# Mutating an antibody Fv against a FeoA-like protein

The target was a ferrous iron transporter FeoA-like domain-containing protein from Chromatiaceae.

Target sequence: MDQRVSNPVQLTELPAGTAAMVSQIAGGRELRRKLRGLGIRLGSRIRIEHRRGSGLVVSSGSVRVALGGGIVDKLLVTPVEPDPPEQH

Starting Fv, with VH and VL each numbered sequentially: VH: EVKLEESGGGLVQPGGSMKLSCVASRFDIEFNWMNWVRQSPEKGLEWVAQIATAVHNYATHYAESVKGRFTISRDDSKSSVYLQMNNLRAEDTGIYYCTGFQFENWGQGTLVTVSA VL: DIVMTQAAPSVPVTPGESVSISCRSSKSLEYSPNSNKLYWFLQRPGQSPQLLIYRASNRHSGVPDRFSGSGSGTAFTLRISRVEAEDVGVYYCMQDLQIPITFGAGTKLELK

The two are predicted to dock like this:
């Protein structure tokens, strides 16, 4: 039977176009405050738009956010179903 | 400066029970999956259990060797993780470490000895 | 279960030498292109394990650059250049691709 792997992965391990839910934030309070100001917290749904250097550009809701390499290593995510509501 | 501190180990007879605690300081467990890992001379390092964050409804996973006997739990308001160990066996003897999911931070460990 | 094998139980070394420690897995650890779920730890005598390398080749914060990881799939290597006395201890590999998370038996680095 299948072996279920349910561990979160680092955001940078996922290909562009992948939607994911933030499952763990491995940084401290300052990182979490910064992420909250960008609209990202535990349970947030984000989509990887493209890579940029050691970082990523993601979308969270209707906004696009650039995340530096030190930040992306601290976001652990689980992939989600790629079928979000079509909202414009 | 992160500190994880395990406690609750000791000597116990086979069939007995014991509860381990792990208290975190300067490490916000609310945002992290947490693990117990044990170490013995016979089996080396062995992952025991993990517990997810609230967004995953605190889902748990166990090594097959402890499933049904051990229960991992957490109290985020006390920055604490627990391991309830029941029906202990000699092969459960070892040093028990508390760690985060990325295994960046380990406590000092607490020794559990199961011996008649 | 994924079995992690470190074939060498010990590796003798002279300070200043470079050494390599091998780890093999019974199943590919590739999660996605360029991401292998392989980790290296050092446990010094009397201490808890400490993380050295995550995802096969990334040094954890504060780890000297004389430590480097390489490999993919089922075969991985930790290289330590210019070994120092403080590098003595047991090196473990670990996978977190799937539950149960599993460790190698360890490779002890010993000074000659």
């Amino acid at each position: 039977m299948d072996q279920r792997v349910s561990n979160p992965v680092q955001l940078t391990e996922l290909p562009a176009g992948t939607a994911a839910m933030v499952s763990q934030i491995a940084g401290g309070r300052e990182l979490r405050r910064k992420l909250r100001g960008l609209g990202i917290r535990l349970g947030s749904r984000i989509r990887i738009e493209h890579r940029r250097g050691s970082g990523l550009v993601v979308s969270s809701g209707s906004v696009r956010v650039a995340l530096g390499g030190g930040i992306v290593d601290k976001l652990l995510v689980t992939p989600v179903e790629p079928d979000p509501p079509e909202q414009h | 400066e992160v500190k994880l501190e395990e406690s609750g180990g000791g000597l116990v007879q086979p069939g007995g029970s014991m509860k381990l605690s792990c208290v975190a300081s300067r490490f916000d467990i609310e945002f992290n999956w947490m693990n117990w890992v044990r170490q013995s001379p016979e089996k080396g390092l062995e992952w025991v259990a993990q517990i997810a964050t609230a967004v995953h409804n605190y889902a748990t996973h166990y090594a097959e060797s402890v499933k049904g006997r051990f229960t991992i739990s957490r109290d985020d308001s006390k920055s604490s993780v627990y391991l309830q160990m029941n029906n202990l066996r000699a092969e459960d003897t070892g040093i028990y470490y508390c760690t985060g999911f990325q295994f960046e931070n380990w406590g000092q460990g607490t020794l559990v000895t199961v011996s008649a | 279960d994924i079995v992690m094998t470190q074939a060498a139980p010990s590796v003798p070394v002279t300070p200043g030498e470079s050494v390599s420690i091998s780890c093999r897995s019974s199943k590919s650890l590739e999660y996605s292109p360029n991401s292998n779920k392989l980790y290296w730890f050092l446990q010094r005598p009397g201490q808890s394990p400490q993380l050295l390398i995550y995802r096969a080749s990334n040094r954890h914060s504060g780890v000297p650059d004389r430590f480097s990881g390489s490999g993919s799939g089922t075969a991985f290597t930790l290289r330590i250049s210019r070994v120092e006395a403080e590098d003595v201890g047991v090196y473990y590999c670990m996978q977190d691709l799937q539950i149960p998370i599993t460790f190698g038996a360890g490779t002890k680095l010993e000074l000659k």

All structures and outcomes here were computed predictions, untested by experiment.

## 1. VL Ser35

The first variant had lysine in place of VL Ser35, which hydrogen-bonded to target Glu13. It was predicted to bind far less tightly than the parent sequence, at this point the starting Fv. No reliable complex emerged, so contacts offered no explanation. Despite its complementary charge, lysine may have been too long.

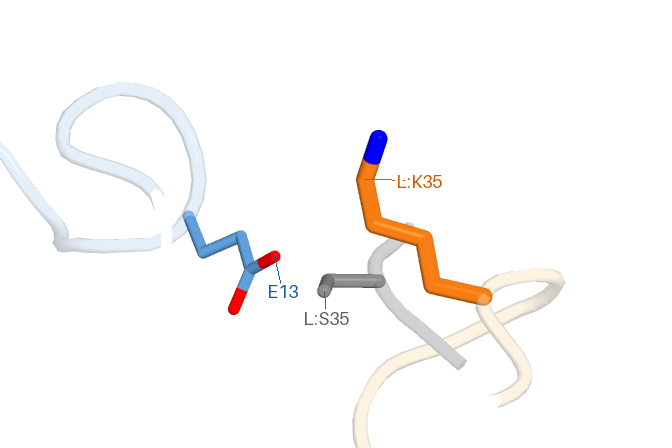
Lysine (orange) in place of VL Ser35 (gray), with target Glu13 (blue). Here and below, any dashes link polar atoms that lie close in one sampled model; the description keeps to bonds found in a majority of the models.

## 2. VL Ser35 and Arg55

Isoleucine went in place of VL Ser35, and asparagine in place of VL Arg55. Both old residues touched target Glu13, and the arginine hydrogen-bonded to target Gln10. As a result of these mutations, predicted affinity decreased. Isoleucine still touched Glu13 but could not replace serine's hydrogen bond, while asparagine bonded to Glu13 instead of Gln10. Either loss could have mattered.

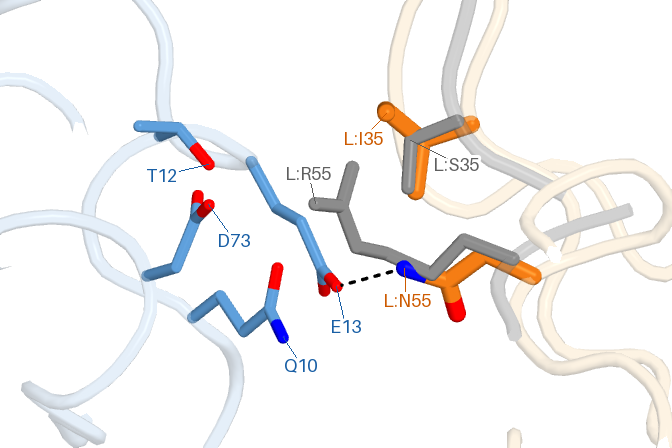
Isoleucine in place of VL Ser35 and asparagine in place of VL Arg55, with target Gln10 and Glu13.

## 3. VH Trp33 and VL Lys37

This variant had phenylalanine in place of VH Trp33, which rested against target Pro8, and arginine in place of VL Lys37, which formed a salt bridge with target Glu13. The pair improved predicted binding and entered the parent sequence.

Phenylalanine kept the Pro8 contact and a backbone hydrogen bond to target Gln24, and now also lay against Gln24. Arginine kept the salt bridge, touched target Val9 and hydrogen-bonded to the Pro8 backbone. VH Gln50 gained a bond to target Asn7, although VH Asp28 and Asn32 lost contacts. The smaller ring or arginine's extra hydrogen-bond donors may have helped.

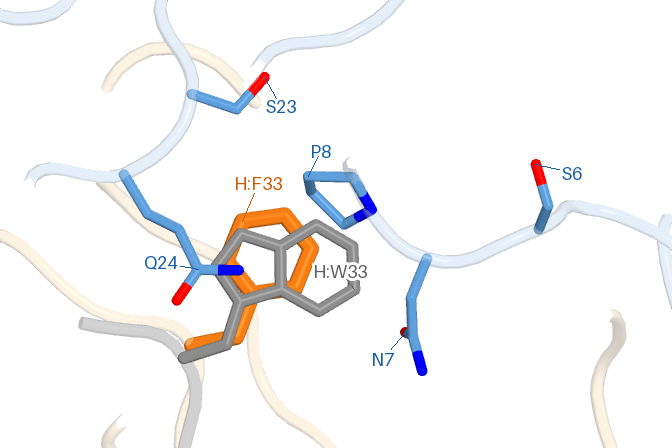
Phenylalanine in place of VH Trp33, with target Pro8, Ser23 and Gln24.

## 4. VL Tyr54

Histidine went in place of VL Tyr54, a framework residue that grazed target Gln10 and Asp73. Modelled binding held steady, and the parent sequence was kept. Histidine grazed only Gln10, and VL Arg37 lost some contact with target Glu13. Tyrosine apparently contributed little at this stage.

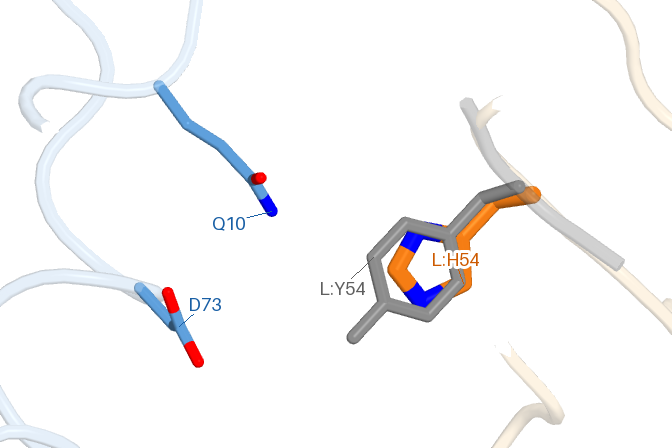
Histidine in place of VL Tyr54, with target Gln10 and Asp73.

## 5. VL Glu30 and Ile101

Glutamine went in place of VL Glu30, which had no consistent target contact, and aspartate in place of VL Ile101, which brushed target Asn7. Per the model, the pair probably enhanced recognition, and both were carried forward.

Aspartate hydrogen-bonded to Asn7, while glutamine still found no partner. VH His61 and VL Ile99 reached target Val5 and VH Asp28 regained close contact with target Arg32, though VH His56 left target Thr78. A carboxylate plausibly suited the Asn7 amide, but neither mutation was tested alone.

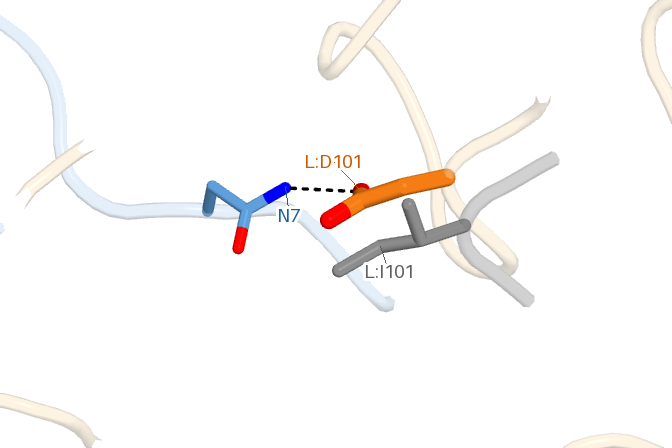
Aspartate in place of VL Ile101, with target Asn7.

## 6. VH Phe33 and Phe101

Leucine went in place of VH Phe33, which lay against target Pro8, Ser23 and Gln24, and glutamine in place of VH Phe101, which touched target Ala26, Lys74 and Leu76. The variant was expected to bind far less tightly than the parent sequence. Leucine only skimmed Pro8 and Gln24 and lost the backbone bond, while glutamine touched Gln24, Ala26 and Leu76. Loosening at VH position 33 was a plausible, unproven cause.

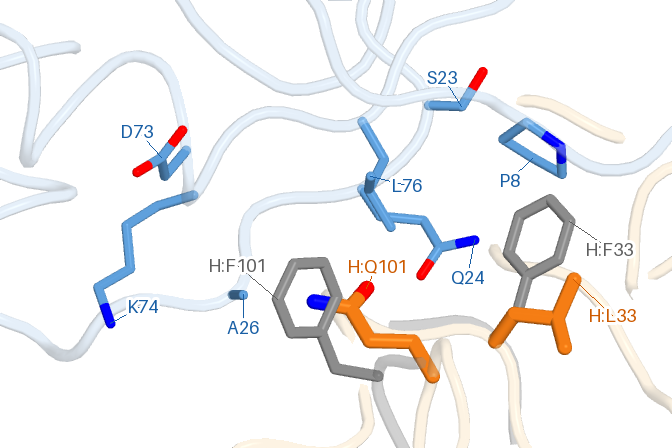
Leucine in place of VH Phe33 and glutamine in place of VH Phe101, with target Pro8, Gln24 and Leu76.

## 7. VH Asp28 and VL Ser32

Arginine went in place of both VH Asp28, salt-bridged to target Arg32, and VL Ser32, hydrogen-bonded to the backbone of target Glu13. Computed affinity fell as a result. VH Arg28 put positive charge beside target Arg32, and the new VL arginine traded serine's bond for contact with target Pro15. Repulsion and the lost bonds may all have contributed.

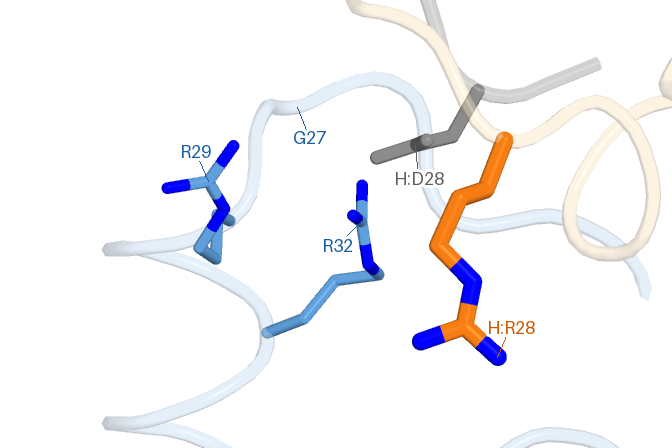
Arginine in place of VH Asp28, with target Arg29 and Arg32.

## 8. VL Ser32 and Ser35

This variant had lysine in place of both VL Ser32 and VL Ser35, each hydrogen-bonded to target Glu13. The pair was a large setback for predicted binding. As in variant 1, the Fv could not be placed reliably, suggesting that VL Lys35 alone could account for the result.

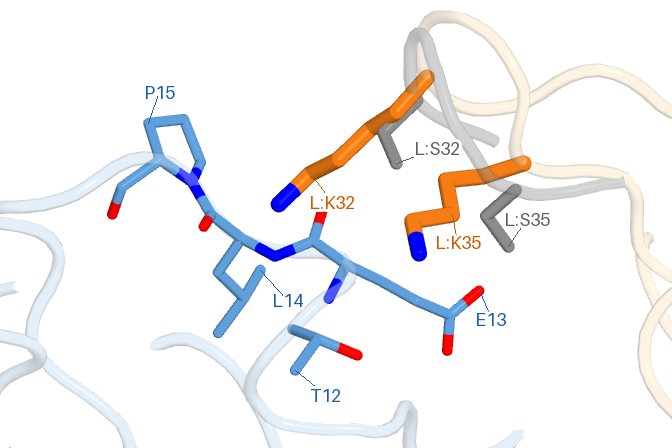
Lysine in place of VL Ser32 and Ser35, overlaid on the parent's pose, with target Glu13 and Pro15.

## 9. VH Phe101

Glycine went in place of VH Phe101, removing the CDR-H3 ring that met target Ala26, Lys74 and Leu76. Modelled binding improved, and the mutation joined the parent sequence. Glycine scarcely reached Ala26, while VL Tyr54 gained contact with target Gln10. The contacts explained little, but less bulk or a more flexible loop may have let neighbouring residues settle.

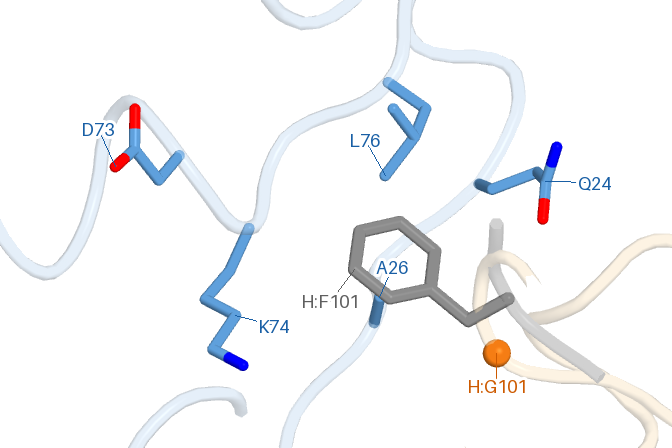
Glycine in place of VH Phe101, with target Ala26, Lys74 and Leu76.

## 10. VH Phe31

Tyrosine went in place of VH Phe31, which nestled against target Ile25, Arg32 and Leu42 and shared a backbone hydrogen bond with Ile25. The model suggested that recognition stayed intact, and the parent sequence was retained. Tyrosine kept those contacts, so its hydroxyl seemed tolerated, although VH Glu104 and VL Tyr54 lost polar links to target Lys74 and Asp73, respectively.

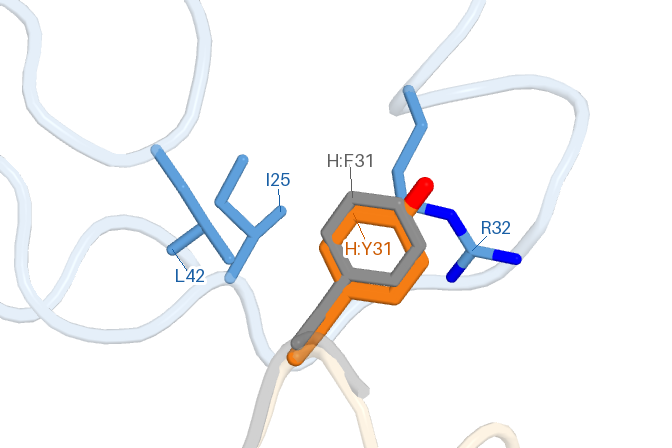
Tyrosine in place of VH Phe31, with target Ile25, Arg32 and Leu42.

## 11. VL Ile99

This variant had tyrosine in place of VL Ile99, whose backbone hydrogen-bonded to that of target Val5. It was predicted to bind about as well as the parent sequence and was not adopted. Tyrosine leaned on target Ser6 instead, perhaps an even trade.

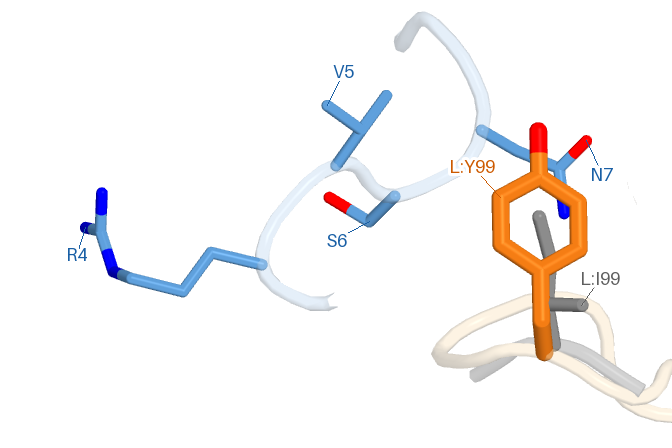
Tyrosine in place of VL Ile99, with target Val5 and Ser6.

## 12. VH Phe33 and VL Arg55

Methionine went in place of VH Phe33, the ring against target Pro8, Ser23 and Gln24, and phenylalanine in place of VL Arg55, which bonded to target Gln10 and by now salt-bridged target Asp73. Predicted affinity dropped sharply as a result. Methionine missed Ser23, and phenylalanine touched target Gln10 and Glu13 without arginine's polar bonds. Either mutation could have been responsible.

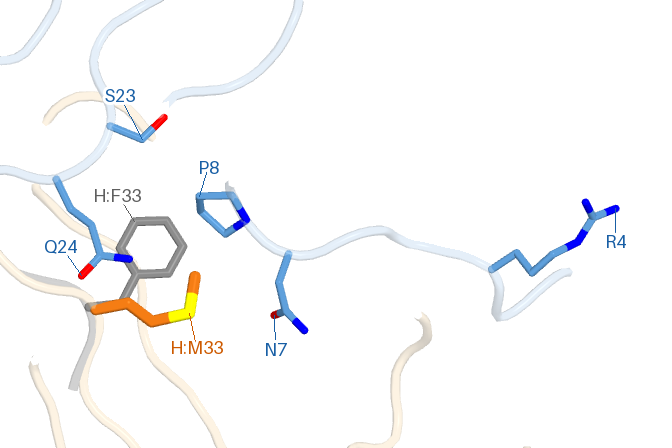
Methionine in place of VH Phe33, with target Pro8, Ser23 and Gln24.

## 13. VL Arg37 and Asp101

Lysine returned in place of VL Arg37, which engaged target Pro8, Val9 and Glu13, with methionine in place of VL Asp101, which hydrogen-bonded to target Asn7. The pair was neutral for predicted binding and was not kept. Lysine held only Glu13, salt bridge included, and methionine brushed Asn7. The lost hydrogen bonds thus seemed dispensable here.

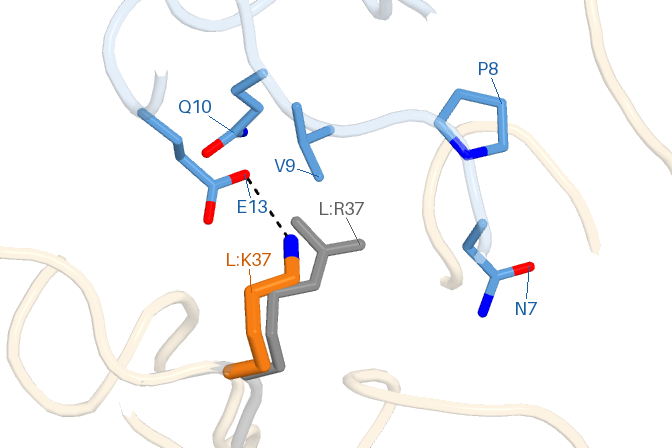
Lysine in place of VL Arg37, with target Pro8, Val9 and Glu13.

## 14. VL Arg37 and Leu97

Lysine in place of VL Arg37 was next paired with phenylalanine in place of VL Leu97, which lightly touched target Ser6 and Asn7. Computed binding held level, and the parent sequence stayed. Lysine again bridged to target Glu13, while phenylalanine made no lasting contact. Positive charge appeared to be enough at VL position 37.

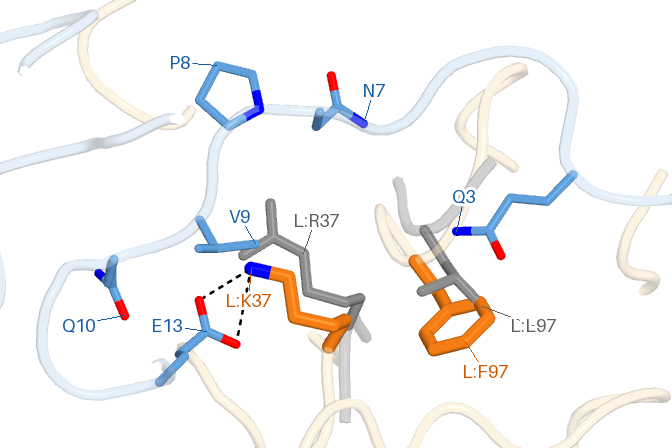
Lysine in place of VL Arg37 and phenylalanine in place of VL Leu97, with target Asn7 and Glu13.

## 15. VH Phe33

Isoleucine went in place of VH Phe33, which still contacted target Pro8, Ser23 and Gln24. Per the model, this probably impaired recognition. Isoleucine kept Pro8 and Gln24, including the backbone bond, but lost Ser23. This lone mutation suggested that a flat ring fitted best, consistent with variants 6 and 12.

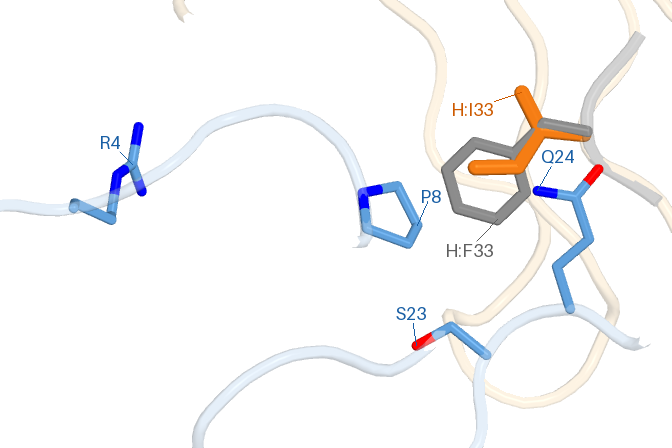
Isoleucine in place of VH Phe33, with target Pro8, Ser23 and Gln24.

## 16. VH Asp28 and His56

Serine went in place of VH Asp28, the partner of target Arg32, and arginine in place of VH His56, which touched target Met21 and hydrogen-bonded to target Ser23. The variant was expected to bind less tightly than the parent sequence. Serine lost the salt bridge, and arginine reached target Thr78 but gave up Met21 and the Ser23 bond. Either could have been costly.

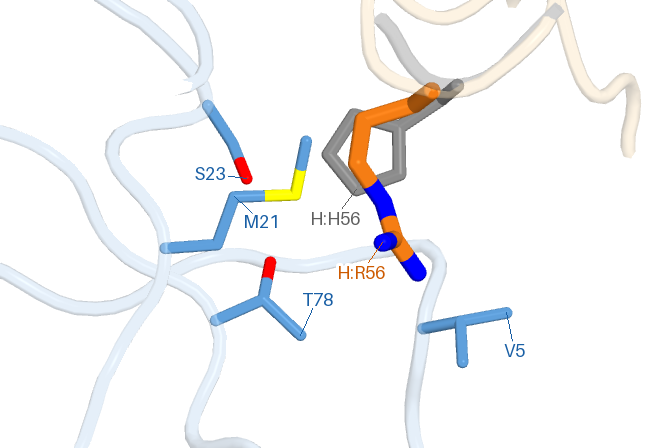
Arginine in place of VH His56, with target Met21, Ser23 and Thr78.

## 17. VH Thr53 and VL Arg55

Asparagine went in place of VH Thr53, which hydrogen-bonded to the backbone of target Ser23, and glycine in place of VL Arg55, which engaged target Gln10, Glu13 and Asp73. With these mutations, modelled affinity decreased. Asparagine preserved its bond, whereas glycine had no stable contact, making the missing arginine the likelier cause.

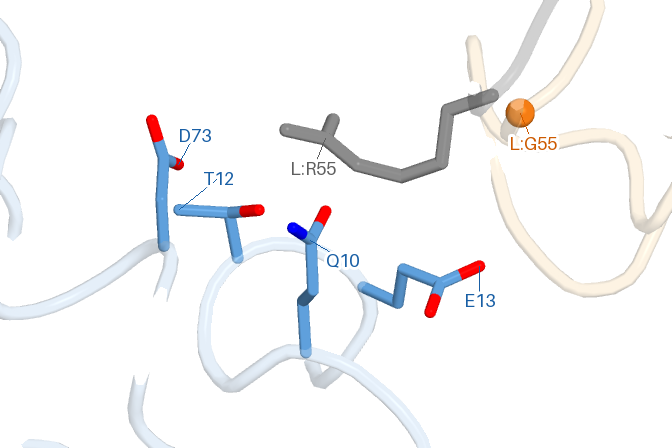
Glycine in place of VL Arg55, with target Gln10, Glu13 and Asp73.

## What the target favored

The best design was variant 9, predicted to bind far better than the start. It carried VH Phe33 and Gly101, with VL Gln30, Arg37 and Asp101.

Final sequence: VH: EVKLEESGGGLVQPGGSMKLSCVASRFDIEFNFMNWVRQSPEKGLEWVAQIATAVHNYATHYAESVKGRFTISRDDSKSSVYLQMNNLRAEDTGIYYCTGGQFENWGQGTLVTVSA VL: DIVMTQAAPSVPVTPGESVSISCRSSKSLQYSPNSNRLYWFLQRPGQSPQLLIYRASNRHSGVPDRFSGSGSGTAFTLRISRVEAEDVGVYYCMQDLQIPDTFGAGTKLELK

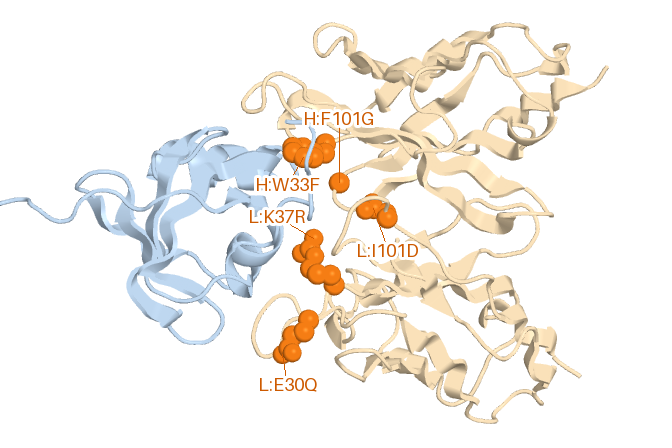
The final complex, with the target pale blue, the Fv pale orange and side chains differing from the start as orange spheres.

In VH, the predictions favored phenylalanine at 33 against target Pro8, Ser23 and Gln24, and glycine over phenylalanine at 101. Either phenylalanine or tyrosine served at 31, against target Ile25 and Leu42. Paired mutations also supported keeping VH Asp28 opposite target Arg32 and VH His56 beside target Ser23.

In VL, they favored small polar serines at 32 and 35 and a positive residue at 37, all around target Glu13, with arginine at 55 for target Gln10 and Asp73. VL positions 54, 97, 99 and 101 tolerated change.

The predictions argued against lysine at VL 35 and non-aromatic residues at VH 33. On the weaker evidence of paired mutations, they also argued against removing or reversing the charge at VH 28, or removing it at VL 55.